# A nanobody against an Agrobacterium CdiI domain

Let's begin with the surface our binder covers: a helical face, an adjoining loop and the start of the next helix, with acidic side chains scattered among nonpolar ones. It belongs to a CdiI immunity protein domain-containing protein from Agrobacterium, and the binder is a nanobody of 116 residues.

Here is the target: MSNTTIIERIKTTWYDFSVGELALTAFIDNYHRDVDAPEGLPYPLIVEAREIAHELQALVWAIKEDCVVDTLPAFRSLTAWIAKVQALRN

And here is the starting nanobody: EVQLVESGGGLVQAGGSLRLFCAASGFTVSTYQIAWLRQAPGKRREWVALIISTGRITYADSVKDRFTISRDNAKNTVSLQMNSLKPEDTAIYFCARLIKGSPVLWGQGTQVTVSS

Numbering runs sequentially along each chain, with no antibody scheme. Of the nanobody's three variable loops, CDR2 lies against target E51 and E55, CDR3 lies against target W61 and E65, and CDR1 makes little contact. Framework residues R45 and W47 form backbone hydrogen bonds with target V68.

All the structures are computed, so take every effect on binding as a prediction rather than a measurement. Each trial makes substitutions in the best nanobody so far, which we'll call the template.

## 1. I99->A

We start in CDR3, where I99 has no lasting contact with the target. Judged against the starting design, the variant's predicted hold is firmer, and it becomes the template. A99 only grazes target W61, but its neighbors trade partners: K100 takes over from V104 and W106 against that tryptophan, while W106 packs against and hydrogen-bonds to target E65. The smaller side chain probably lets the loop settle differently.

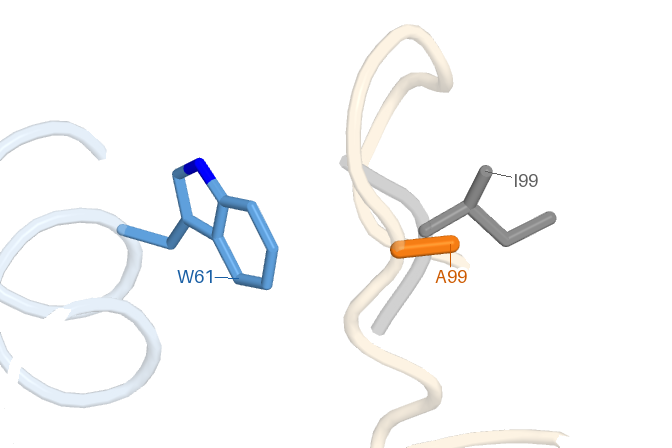
I99->A beside target W61, with the old side chain in gray, the new one in orange and the target in blue. In every panel, a dashed line is a polar contact in that particular model; some don't hold up in repeat predictions, and the text doesn't count them.

## 2. I52->L

In CDR2, the binder's I52 rests against target E51. Engineered into the template, I52->L roughly preserves predicted binding, and it is not kept. Leucine touches both E51 and H54 on the target, but the added contact seems to count for little.

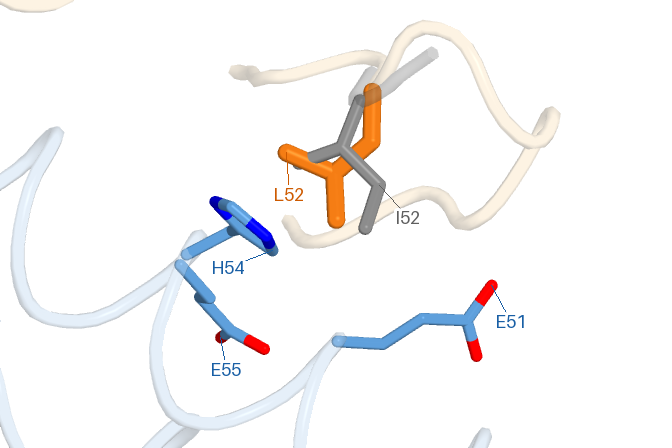
I52->L with target E51, H54 and E55.

## 3. T54->D + R56->P + Y59->L

T54 hydrogen-bonds to target E51. R56 forms salt bridges with target E51 and E55 and a hydrogen bond with target S77, while Y59 brushes target P73. Predicted affinity after these substitutions is greatly reduced. The variant cannot be placed reliably on the target, so we have no new contacts to read. Adding an acid and removing a base beside two glutamates is a plausible cause, though proline may also distort the loop.

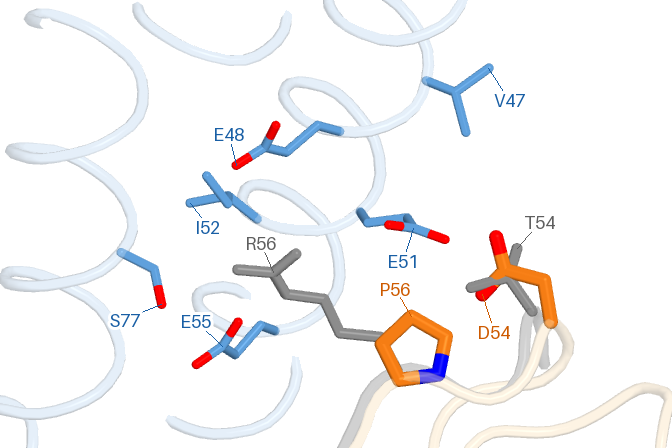
R56->P and T54->D laid onto the template's pose, with target V47, E48, E51, I52, E55 and S77.

## 4. R56->Y

Now R56 changes alone, at its station by target E51, E55 and S77. The prediction is a probable impairment of binding. Tyrosine touches both glutamates and hydrogen-bonds to target E55, but the salt bridges go, and binder T54 and T58 lose some packing. A neutral hydrogen bond appears to be a poor exchange for a positive charge.

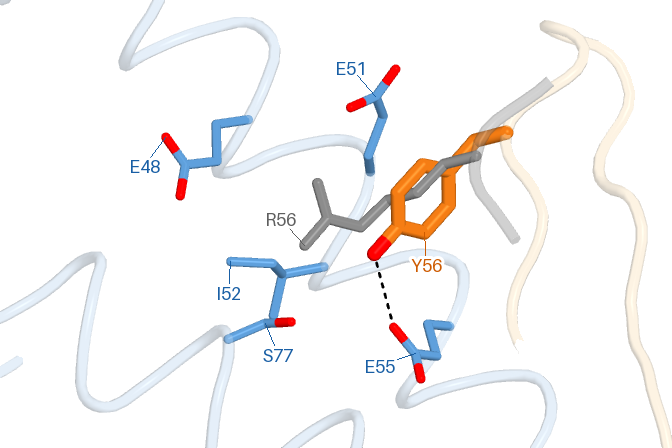
R56->Y among target E48, E51, I52, E55 and S77.

## 5. I52->L + K100->E

The binder's I52 leans on target E51, and K100 on target W61. The predicted outcome is a gain of affinity, and both substitutions enter the template. L52 adds target H54, while E100 stays against the tryptophan. Since leucine alone makes little difference, K100->E seems responsible, by itself or in combination. The contacts don't explain why reversing that charge would help.

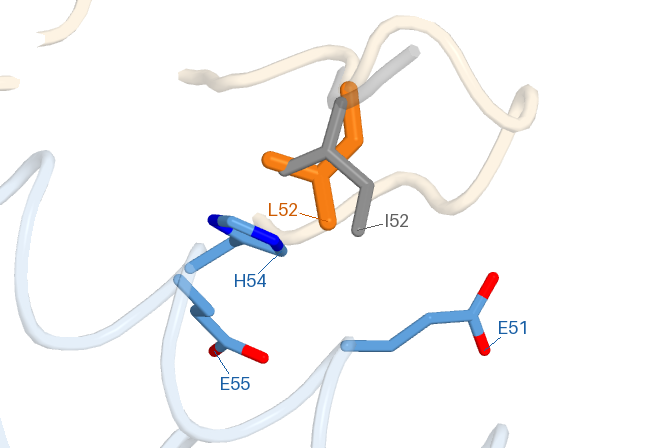
I52->L near target E51, H54 and E55.

## 6. Q33->A + R56->K + L98->K

Q33, in CDR1, skims target H54 and W61. R56 bridges the target's E51 and E55, and L98, in CDR3, covers target A58 and W61. Judged against the template, this variant's modeled hold is looser. A33 loses touch, K56 meets target E51 without a salt bridge, K98 gives up target A58, and E100 leaves target W61. Any of these could matter, but notice that lysine keeps arginine's charge without reproducing its bonds.

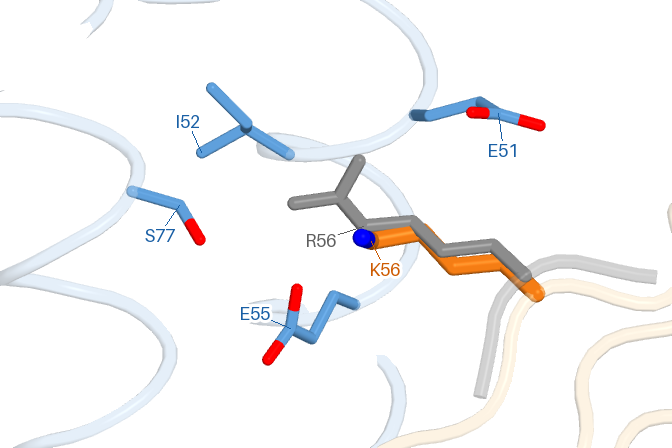
R56->K with target E51, I52, E55 and S77.

## 7. Q33->M + S53->P

Q33 has only that light touch on target H54 and W61, and S53, in CDR2, has no steady partner. Built into the template, the pair leaves predicted binding about where it is, and neither is kept. M33 packs against both target rings, to no evident benefit, while P53 stays out of the interface.

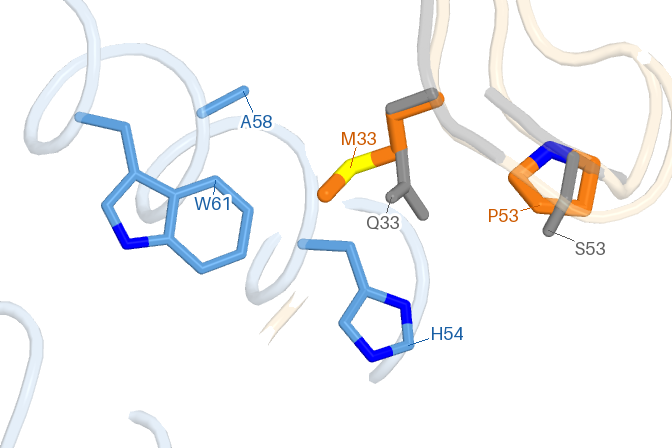
Q33->M and S53->P with target H54, A58 and W61.

## 8. Q33->M

Here Q33, at the edge of target H54 and W61, changes by itself. Computed affinity afterward is essentially unchanged, so the template stands. Methionine again lies against both rings. That suggests the proline in the previous trial is not masking a gain.

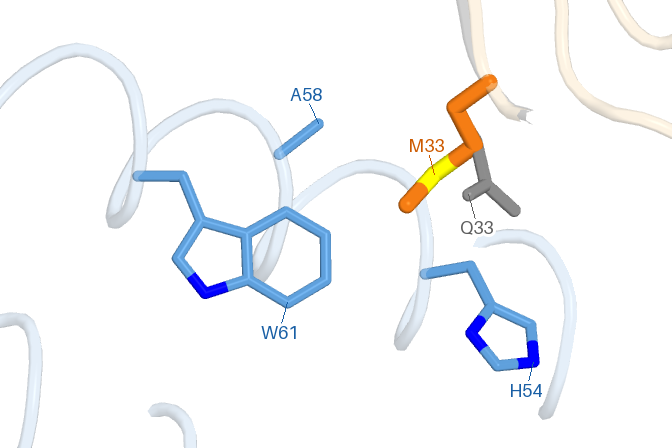
Q33->M beside target H54, A58 and W61.

## 9. R56->T

We return to R56 and its bonds to target E51, E55 and S77. The prediction for threonine is a severe impairment of binding. T56 manages only a hydrogen bond to target E51, and L52 slips off target H54. A short, neutral side chain presumably cannot span this acidic patch.

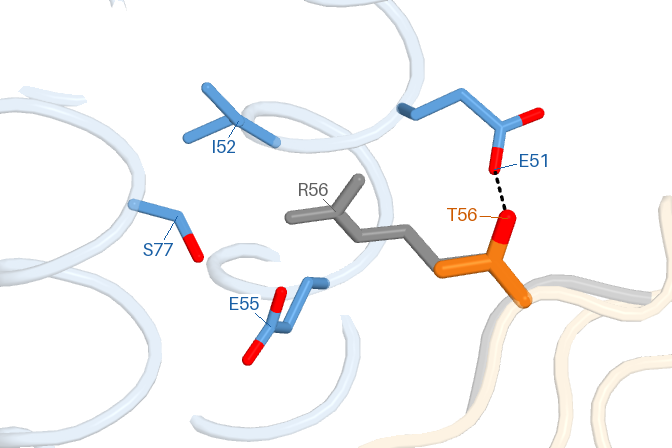
R56->T with target E51, I52, E55 and S77.

## 10. R56->F

The same salt-bridging arginine now becomes phenylalanine. The predicted outcome is a large loss of affinity. The ring lies against target E51 and E55 but offers them neither charge nor hydrogen bond. Tyrosine's hydroxyl may be why it suffers less in trial 4, though the templates differ.

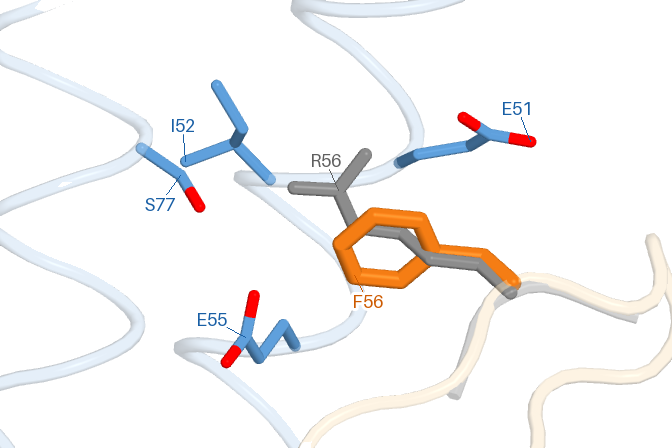
R56->F with target E51, I52, E55 and S77.

## 11. Q33->Y + L52->F + T54->V

Q33 grazes target H54 and W61, L52 rests on target E51 and H54, and T54 hydrogen-bonds to target E51. Compared with the template, the variant's predicted hold is far looser. Y33 packs against both target rings, F52 shifts to target H54 and E55, and V54 loses contact. Nearby, L50 comes off target E55 and A58, and T58 loses its hydrogen bond. Added bulk may displace CDR2 just as valine removes a hydroxyl anchor.

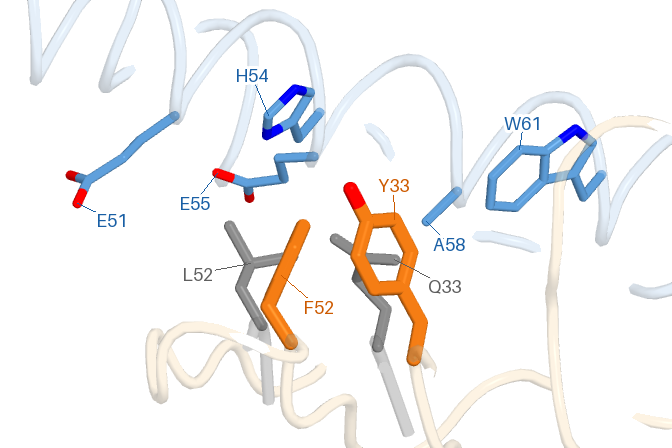
L52->F and Q33->Y with target E51, H54, E55, A58 and W61.

## 12. L52->M + R56->Y

L52 touches target E51 and H54, next to the salt bridges of R56. Engineered into the template, this pair is expected to loosen binding greatly. M52 extends to target E55, and Y56 hydrogen-bonds to it, but L50 loses target A58. The missing arginine is the likely liability, and methionine's extra reach does not make up for it.

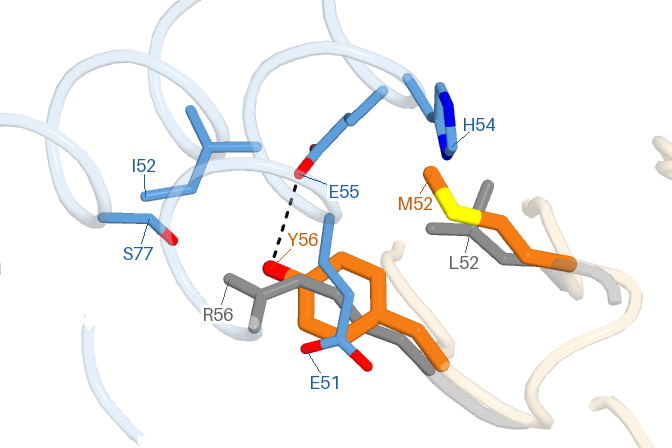
R56->Y and L52->M with target E51, I52, H54, E55 and S77.

## 13. T54->Y + T58->N

These CDR2 threonines each hydrogen-bond to a target glutamate, T54 to E51 and T58 to E55. Predicted affinity after the exchange is sharply reduced. N58 keeps the old contacts, whereas Y54 lies against target E51 and H54 with no hydrogen bond. Suspicion falls on binder position 54, although neither substitution is tested alone.

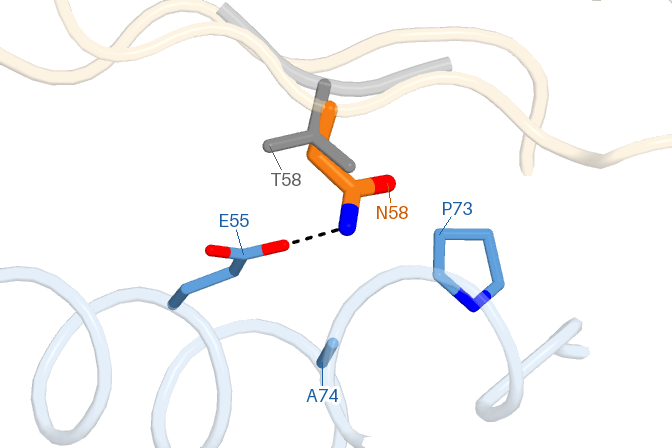
T58->N with target E55, P73 and A74.

## 14. A99->G

Back in CDR3, A99 just brushes target W61. For predicted binding, glycine is a probable wash, so alanine stays. G99 makes the same faint contact, which suggests that the methyl group contributes little.

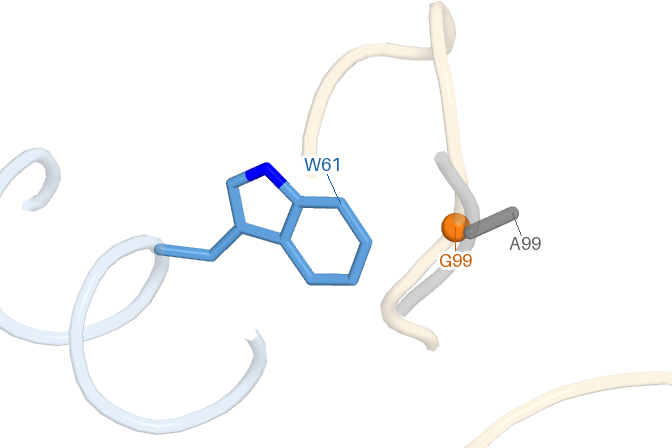
A99->G beside target W61.

## 15. Q33->M + T58->S + V104->I

Q33 skims target H54 and W61, T58 packs against and hydrogen-bonds to target E55, and V104, in CDR3, touches target E65. The predicted outcome is a gain of affinity, and all three join the template.

M33 now covers target H54, A58 and W61, S58 keeps the hydrogen bond, and I104 reaches target W61 as well as E65. Framework W47 gains target A58 and A62 while leaving D70. Binder E46 also leaves target V68, and W106 loses its hydrogen bond. Fuller nonpolar packing along the helix probably outweighs those losses. Since Q33->M alone is neutral, the gain seems to need at least one of its companions.

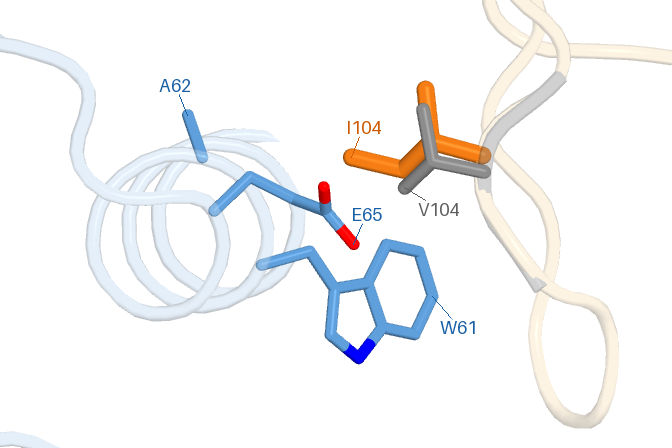
V104->I with target W61, A62 and E65.

## 16. L98->I + A99->L + I104->K

All three sit by target W61: L98 also touches target A58, A99 is only just in contact, and I104 also meets target E65. Judged against the template, the variant's computed hold is much looser. The new residues keep the same partners, but M33 loses target W61 and W106 loses target C67, while E46 regains target V68. Altered shapes and a new charge may unsettle the packing around the tryptophan, though we can't apportion the blame.

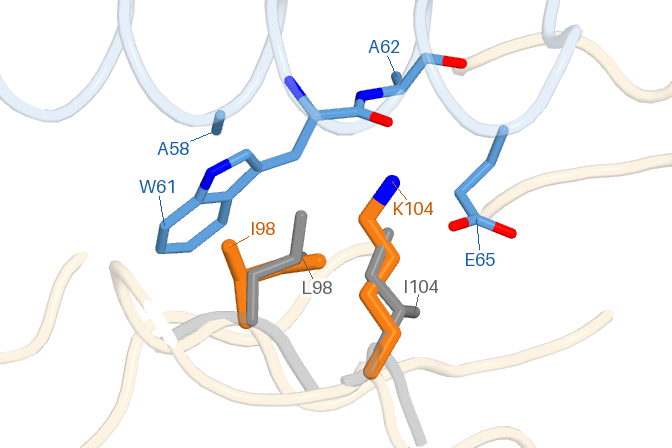
I104->K and L98->I with target A58, W61, A62 and E65.

## 17. M33->S

M33 stretches across target H54, A58 and W61. Put into the template, serine is predicted to loosen binding greatly. S33 makes no lasting contact, and W47 retreats from target A58 and A62 to D70. So although methionine is no better than glutamine in the earlier template, here it seems to support a cluster that serine is too short to maintain.

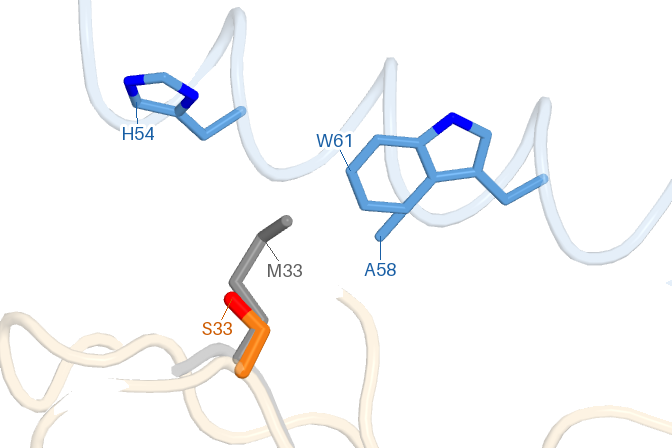
M33->S with target H54, A58 and W61.

## 18. T31->Q + M33->E

T31, in CDR1, has no regular partner, while M33 covers target H54, A58 and W61. Predicted affinity after these substitutions is reduced. Q31 stays clear of the target, and E33 only grazes target W61. W47 again loses target A58 and A62, and W106 leaves target E65. A carboxylate probably suits this largely nonpolar spot poorly, though it is not tested alone.

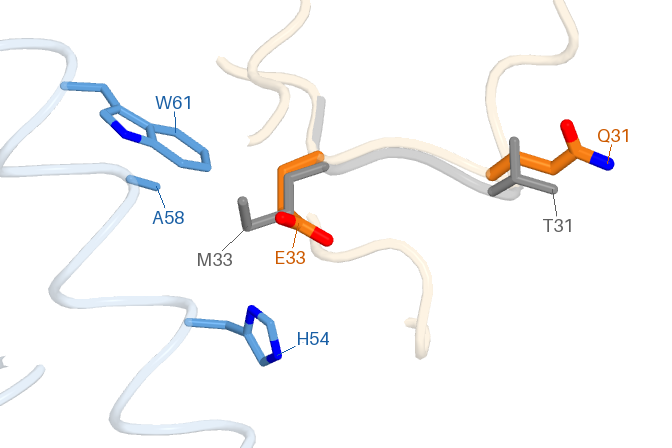
M33->E and T31->Q with target H54, A58 and W61.

## What this target wants

The best design is the one from trial 15, carrying Q33->M + I52->L + T58->S + I99->A + K100->E + V104->I. It is predicted to bind far better than the start, and its interface is modeled with confidence.

Here is its sequence: EVQLVESGGGLVQAGGSLRLFCAASGFTVSTYMIAWLRQAPGKRREWVALILSTGRISYADSVKDRFTISRDNAKNTVSLQMNSLKPEDTAIYFCARLAEGSPILWGQGTQVTVSS

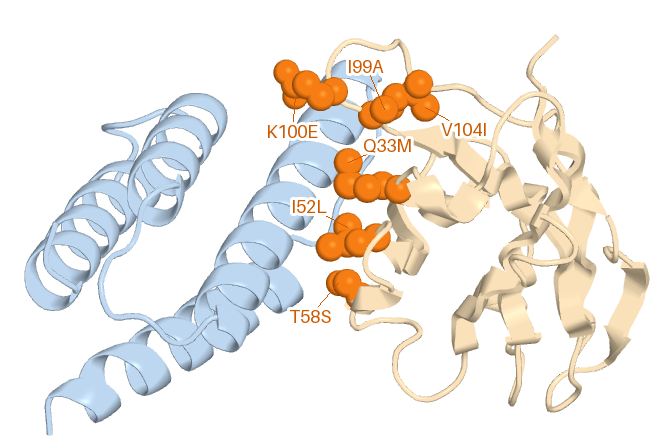
The whole final complex, with the target in pale blue, the binder in pale orange and the side chains that differ from the start as orange spheres.

At the target's acidic patch, E51 and E55, the predictions favor arginine at binder position 56, flanked by small hydrogen-bond donors at 54 and 58. In the final model, that arginine pairs with target E51 and hydrogen-bonds to target S77, and every variant without it fares worse. Leucine and isoleucine serve about equally at binder position 52.

Around target A58 and W61, they favor nonpolar side chains working together: binder M33, W47, L98 and I104. Alongside these they prefer a small residue at 99 and, in the company of L52, glutamate over lysine at 100. The framework's backbone bonds to target V68 and its salt bridges to target D66 and R76 are present at both start and finish, though no trial tests them.

The predictions argue against replacing R56, or putting a short or acidic residue at 33 once that packing is in place. More tentatively, since these substitutions come in groups, they discourage aromatic bulk at binder positions 52 and 54, losing the threonine at 54, and lysine at 98 or 104.